Designing a minibinder against a cyanobacterial diphosphokinase

The target is 2-amino-4-hydroxy-6-hydroxymethyldihydropteridine diphosphokinase from Cyanobacteriota.

Target sequence: MPPLDEIPLAVALGSNQPSAVGSPRQTLLAVRPLLERLLLDWAAQDLRFRWSALHDTAPMGGPADQPRYCNAVVLVKGVQGQPMATAALDLLDGLQGLEARFGRDRSREQRWGPRSLDLDVLFWGELRLEHPRLMLPHPRLHLREFVLAPLLEAMQGSPKPLSPGRPDPAAPGRDC

Starting binder sequence: DEDDYYRKNNRYYLSALKKLVRALKNWKKNGDIDETDLWILAILFKWIAERADKDAAEPEDEFFRRVFFR

Predicted structure:
Amino acid sequence: MPPLDEIPLAVALGSNQPSAVGSPRQTLLAVRPLLERLLLDWAAQDLRFRWSALHDTAPMGGPADQPRYCNAVVLVKGVQGQPMATAALDLLDGLQGLEARFGRDRSREQRWGPRSLDLDVLFWGELRLEHPRLMLPHPRLHLREFVLAPLLEAMQGSPKPLSPGRPDPAAPGRDC
Amino acid sequence: DEDDYYRKNNRYYLSALKKLVRALKNWKKNGDIDETDLWILAILFKWIAERADKDAAEPEDEFFRRVFFR
Repeated sequence: MPPLDEIPLAVALGSNQPSAVGSPRQTLLAVRPLLERLLLDWAAQDLRFRWSALHDTAPMGGPADQPRYCNAVVLVKGVQGQPMATAALDLLDGLQGLEARFGRDRSREQRWGPRSLDLDVLFWGELRLEHPRLMLPHPRLHLREFVLAPLLEAMQGSPKPLSPGRPDPAAPGRDC
Repeated sequence: DEDDYYRKNNRYYLSALKKLVRALKNWKKNGDIDETDLWILAILFKWIAERADKDAAEPEDEFFRRVFFR
């Protein structure tokens, strides 16, 4: 049933190589507020963000000895209007700019090698996009535990300890 | 061997479905899931079914490259 005032969007984050800000964990923590700002500017409206914890995961494929990943997912609620291919490609441009800011150089990358930052659009509502630069839903979303598990975690939230101030459910320090 | 190929494909899709069911069971234990989250879950189930059909039609080497490499 597509006519939602609030169509969901999800973005996956990964890192298994240091960046200028430090370890993969430190990289994802630094990216979080920048990614939120990117999304707010892109949507030009208020949004709500639900973050998974950071997950330590084994690399799949690629060179032997590749370092382990730190992975997370952010679920974005509140995007209004119909999902559109042109807007999705504009978002991709922004995400690639953010990757470059954290030291990703696509002209020099070894295929399936270590990455300082990976940002992938997982889905945007029911949009089906088969573009050379972007496929939505992400073609491997359903097969990657390091994506699916944090996505499901962001959907349901975490049990919260009682305290004078409540911690953010997506707060760092869970596994990475 | 064609039998090995289909067994490996089923294992991956079954694993994904098990994760979705486990998440639904955890939701039931831990509290309500909101309407948007239910809609996302329905999309994920539909996507898994569509990919199972499409991936079964792919040449075996292309499928393994997509599944095992980031």

All structures and binding outcomes here are computed predictions, and none comes from an experiment.

1. Is L44F predicted to strengthen or weaken binding? It is predicted to weaken it greatly. Leu44, in the binder's second helix, nestles against the target's Leu141 and Leu151. With phenylalanine, the binder cannot be placed reliably, which suggests that the ring is too bulky for this hydrophobic spot. The starting design remains the template, the design that receives the next change.

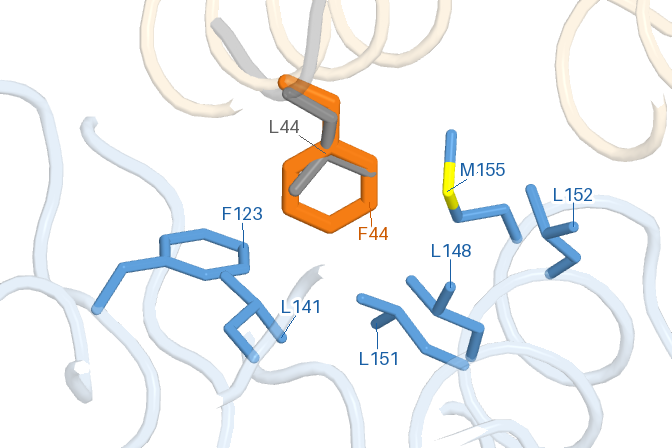
L44F beside target Leu141, Leu148 and Leu151, with the old side chain gray, the new one orange and target residues blue. Each close-up shows one of several predicted models, with close polar atoms joined by dashes; a bond that most other predictions lack is treated as absent in the text.

2. Is K19M likely to hurt the interaction? No, it is predicted to help. Lys19, in the binder's first helix, forms a salt bridge with target Glu145 and touches Leu148. Methionine gives up the bridge but keeps both neighbors and reaches target Ala149 and Leu152. Covering this hydrophobic helix face seems worth more than the charge pair. This mutant becomes the template.

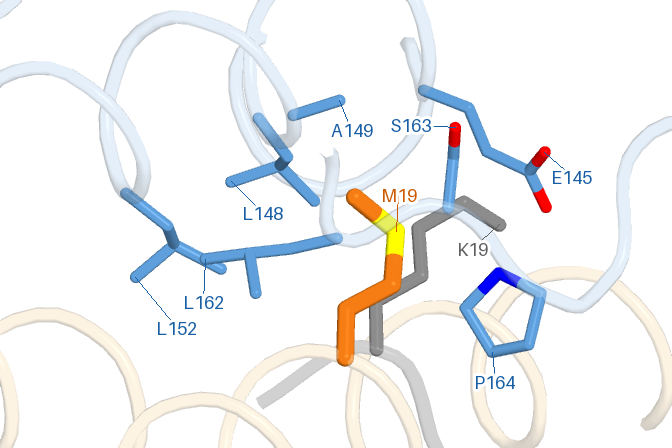
K19M with target Glu145, Leu148, Ala149 and Leu152.

3. Is L41F expected to increase affinity? No, little difference is expected. In the binder's second helix, Leu41 touches target Met155, and phenylalanine adds Leu152. However, binder Leu44 and Trp47 lose target Leu141 and Pro139 respectively, and binder Arg70 nears the like-charged target Arg144. Gains and losses may cancel, and the template stays.

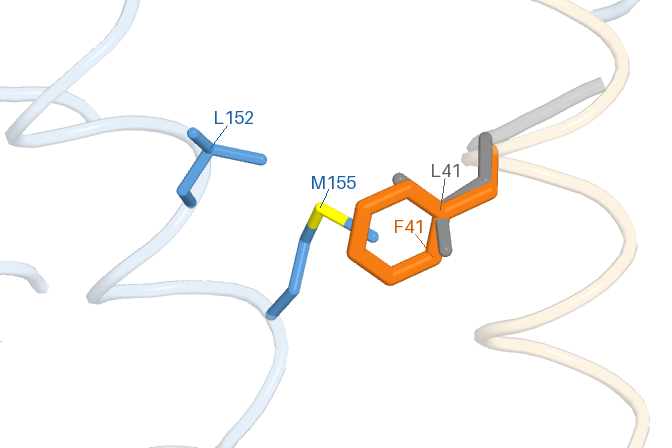
L41F with target Leu152 and Met155.

4. Could R51H+R66W+F69L give the binder a tighter hold? No, the predicted hold is looser. Binder His51 keeps the arginine's contact with target His142. In the third helix, binder position 66 trades target Arg140 for Met135 and Pro139, while loop position 69 loses target Trp112. The pose shifts, and binder Trp47 loses its hydrogen bond to target His142. No single change can be blamed, and none is kept.

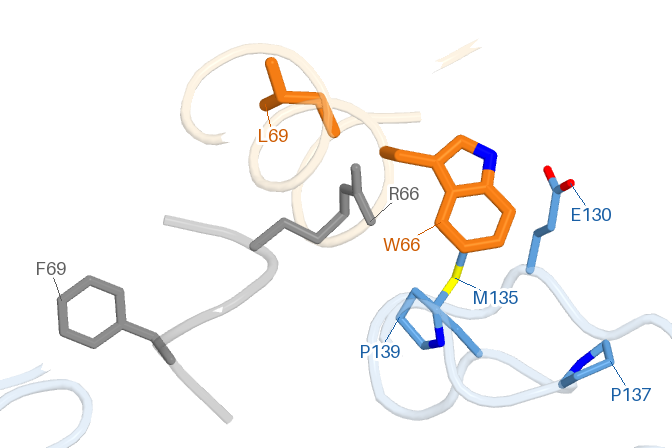
F69L and R66W near target Met135, Pro137 and Pro139, with the old binder laid onto the new pose.

5. Should A23S+D37N+R51L be considered a gain-of-binding mutant? No, it is modelled as neutral. Binder Ser23 only grazes target Leu152, where alanine sits snugly. Binder Asn37 exchanges salt bridges to target Arg50 and Lys77 for a hydrogen bond to the Met155 backbone, and binder Leu51 still meets target His142. A neutral total can hide opposing effects. The template is unchanged.

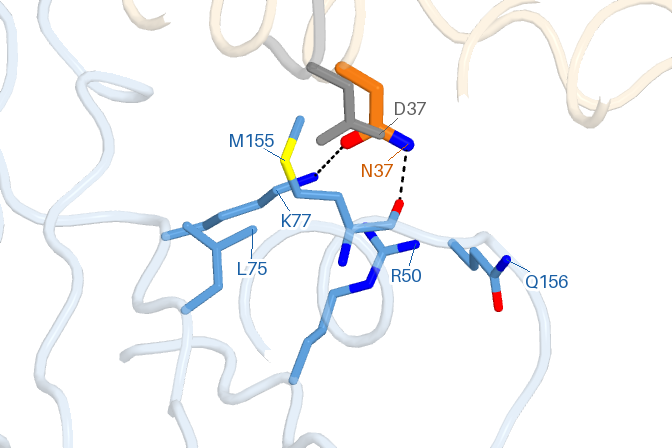
D37N with target Arg50, Lys77 and Met155.

6. Is N26V+T36D+R70D predicted to strengthen or weaken binding? Neither; predicted binding stays about the same. Binder position 36, in the second helix, leaves target Pro8 and Lys77 for Leu4, and its new negative charge lies near target Glu6. Binder Val26 and Asp70 merely brush target Gln156 and Arg140 respectively. The possible repulsion brings no evident net cost, and the changes are dropped.

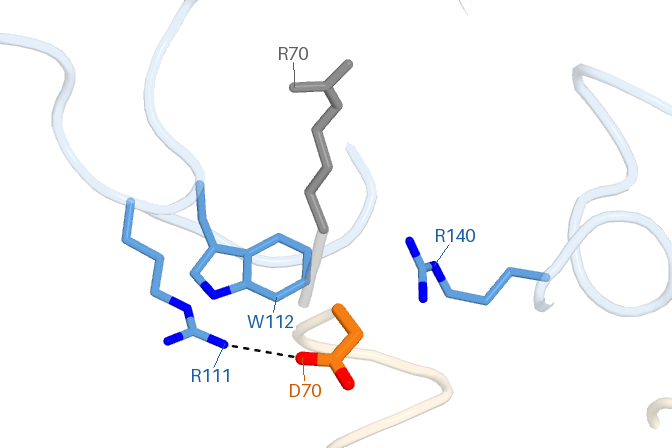
R70D near target Arg111, Trp112 and Arg140, with the old binder laid onto the new pose.

7. Is I48N+R51H+F69W likely to hurt the interaction? Yes, it is predicted to hurt it badly. In the template, Ile48 and Arg51 of the second helix lie by target His142, and binder Phe69 rests on target Trp112. The mutant has no dependable pose. Either a polar residue at 48 or a larger ring at 69 could be disruptive, but the three changes cannot be separated, and all are discarded.

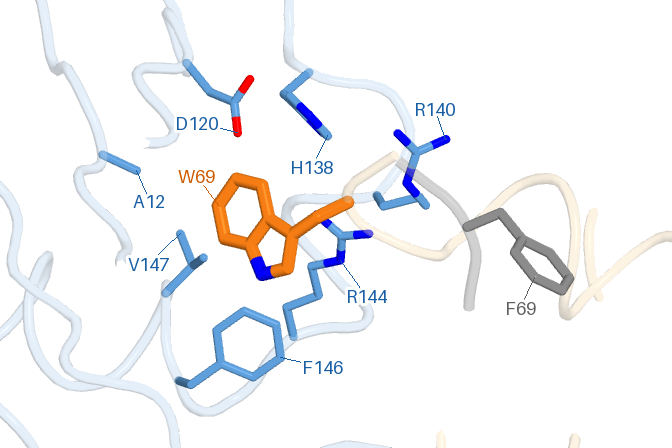
F69W near target His138, Arg140 and Arg144, with the mutant laid onto the earlier design's pose.

8. Is I33L expected to raise affinity? No, it is expected to stay about level. Neither isoleucine nor leucine makes lasting contact with the target from this binder loop, so the conservative swap probably has little to act on. The template keeps Ile33.

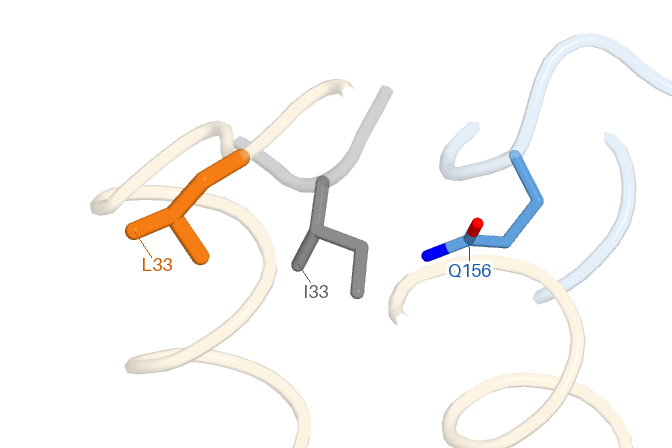
I33L with target Gln156.

9. Could R70Q tighten the binder's hold? No, the computed hold stays similar. The binder's last residue skims target Arg140 and Arg144 as arginine, and also Trp112 and Arg115 as glutamine. Removing a positive charge near arginines can ease repulsion, but these contacts are probably too faint to matter. The change is not kept.

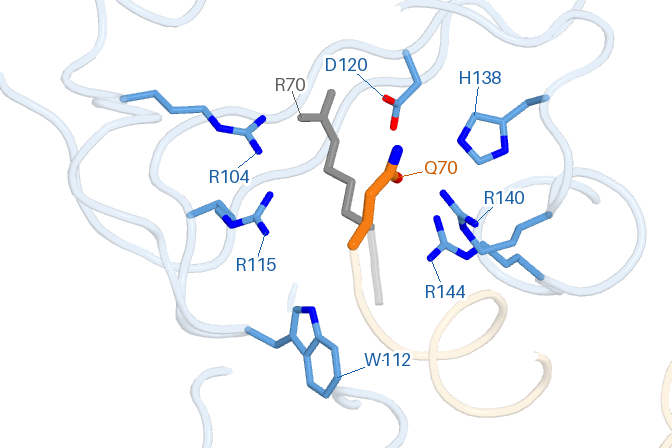
R70Q with target Trp112, Arg115, Arg140 and Arg144.

10. Should F69Y count as a gain-of-binding mutant? No, the prediction is neutral. In the binder's tail, tyrosine keeps phenylalanine's contact with target Trp112, adds Gly61, and makes a hydrogen bond from its own backbone to target Arg144. The contacts do not explain why no gain follows. The template stays.

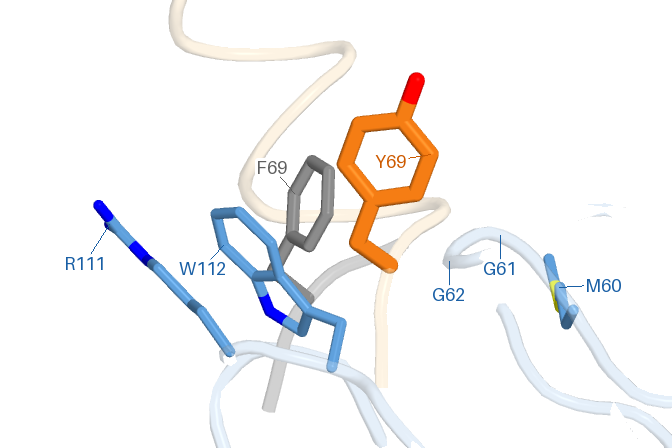
F69Y with target Met60, Gly61 and Trp112.

11. Is L20I+F68H+R70S predicted to strengthen or weaken binding? Neither; the prediction hardly moves. Each new binder residue keeps the old partners: Ile20 in the first helix meets target Leu152, His68 in the tail meets target Met60, and Ser70 grazes target Arg140 and Arg144. That continuity may explain the result, although binder Met19 loses target Leu152. Nothing is carried forward.

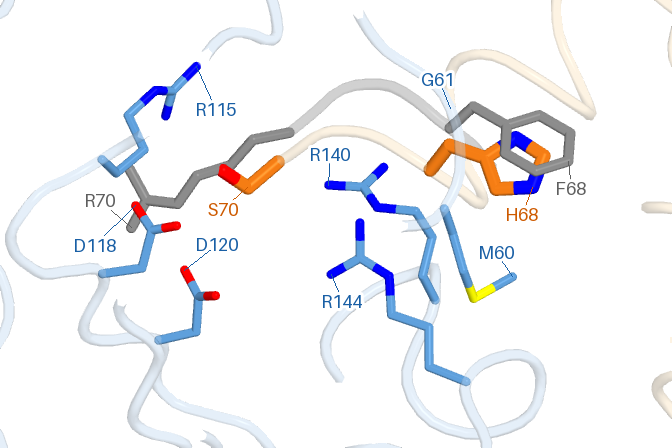
R70S and F68H with target Met60, Arg140 and Arg144.

12. Is D37N alone likely to hurt the interaction? No, predicted binding improves. Early in the binder's second helix, asparagine again gives up the salt bridges to target Arg50 and Lys77, stays against Met155 and forms a hydrogen bond to its backbone. An amide can donate a hydrogen bond that aspartate's carboxylate cannot, which may explain the gain. The same bond appears in mutant 5, so A23S, R51L or both probably offset the benefit there. D37N joins K19M in the template.

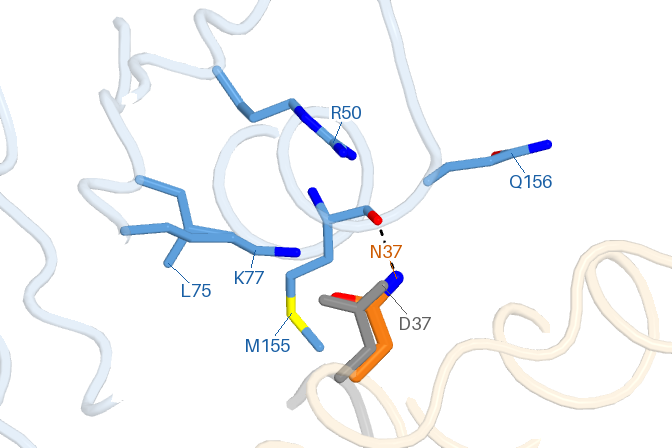
D37N with target Arg50, Leu75, Lys77 and Met155.

13. Is Y5E+W39Y+L41F expected to increase affinity? Yes, an increase is expected. Binder position 5 has no stable target contact before or after. In the second helix, binder Tyr39 keeps tryptophan's contacts with target Pro8, Gly125 and Glu126, and meets Leu4 instead of Met1, Pro2 and Ile7. Binder Phe41 settles against target Leu152 and Met155, which leucine only grazes in this template. Fuller hydrophobic contact may help, but L41F alone is neutral in mutant 3, so no one change earns the credit. All three enter the template.

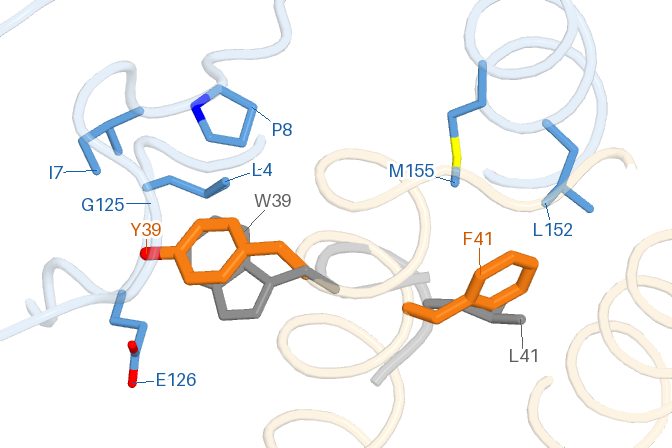
W39Y and L41F with target Leu4, Pro8, Glu126, Leu152 and Met155.

14. Could A16S+T36I+R65E give a tighter hold? No, the modelled hold is looser. Binder Ser16 replaces alanine's nonpolar contact with a hydrogen bond to the backbone of target His142. Binder Ile36 reaches target Glu6 and Lys77 as well as Pro8, and binder Glu65 newly touches target Trp112. Meanwhile, the binder's first helix loses contacts from Ser15 and Met19 to target Arg144, and from Leu20 to target Leu148. Those losses may outweigh the additions, though the responsible change is unknown. The template stands.

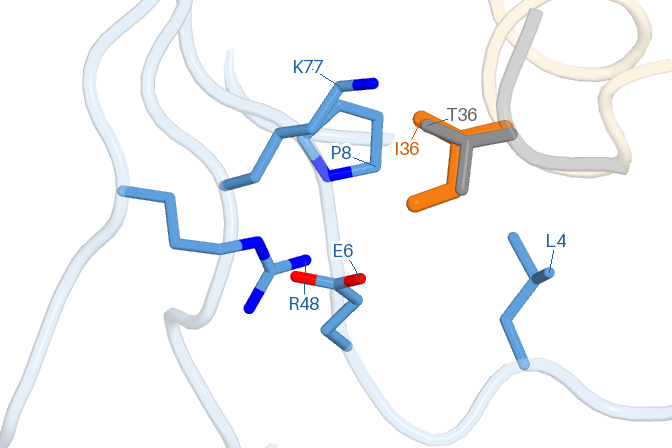
T36I with target Glu6, Pro8 and Lys77.

15. Should I48V be considered a gain-of-binding mutant? No, it is predicted to lose binding. Valine still touches target His142, but binder Leu20 and Leu44 lose target Leu148, and binder Ile43 loses target Phe123. Isoleucine's extra carbon may help seat the second helix so that other residues fit closely. The template keeps Ile48.

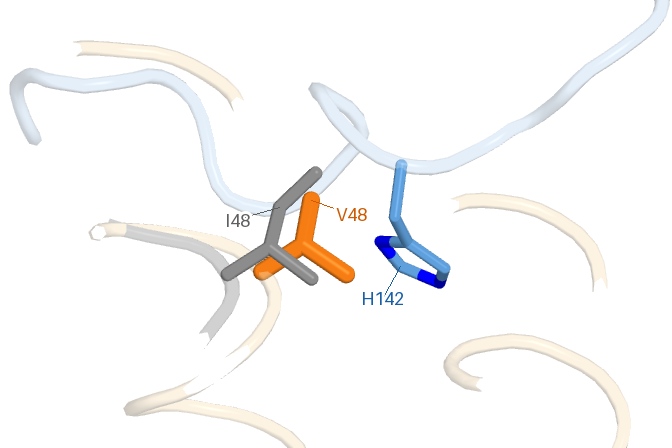
I48V with target His142.

16. Is W47T predicted to strengthen or weaken binding? It is predicted to weaken it. Trp47, in the binder's second helix, spans Pro137 and Leu141 in a target loop, whereas threonine touches His142 instead. Binder Ser15 and Met19 also lose target Arg144, and binder Ala16 loses target His142. A small polar side chain apparently cannot replace the broad indole ring, and the change is dropped.

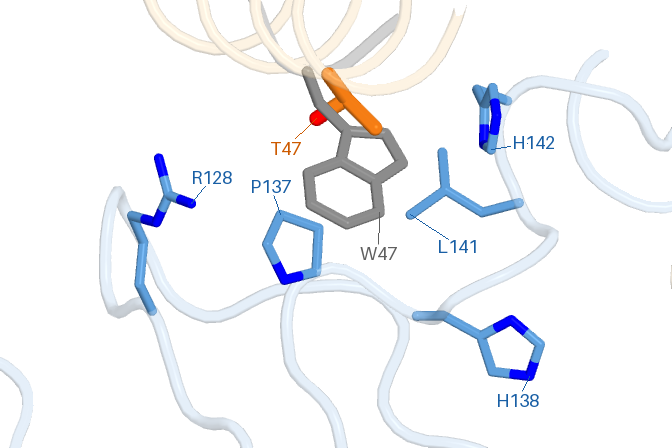
W47T with target Pro137, Leu141 and His142.

The best design is mutant 13, which carries Y5E+K19M+D37N+W39Y+L41F. It is predicted to bind far better than the starting design, and its interface is modelled with confidence.

Final binder sequence: DEDDEYRKNNRYYLSALKMLVRALKNWKKNGDIDETNLYIFAILFKWIAERADKDAAEPEDEFFRRVFFR

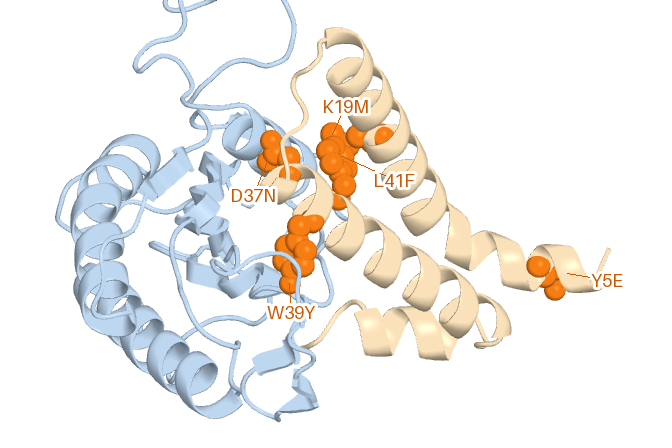
The final complex, with the target pale blue, the binder pale orange and side chains that differ from the start as orange spheres.

The predictions favor a closely fitted hydrophobic face on the binder's first two helices. At its center, binder Leu44 meets target Leu141, Leu148 and Leu151, while binder Ile40 meets target Pro8, Leu75, Phe123 and Met155. Nearby, the binder does better with a broad aromatic ring at 47 and with isoleucine rather than valine at 48.

Along the target helix bearing Leu148 to Met155, the predictions twice favor an uncharged side chain over salt bridges: a flexible, hydrophobic methionine at binder position 19 and a hydrogen-bonding asparagine at 37. Binder Tyr39 and Phe41 supply aromatic surface, though their benefit appears only as a group with Y5E.

The predictions argue against a bulky ring at binder position 44 and against shrinking 47 or 48. They show little to gain from the changes tried at 33 and in the tail from 68 to 70, and they favor adding contacts only where the existing ones around target Arg144 and Leu148 survive.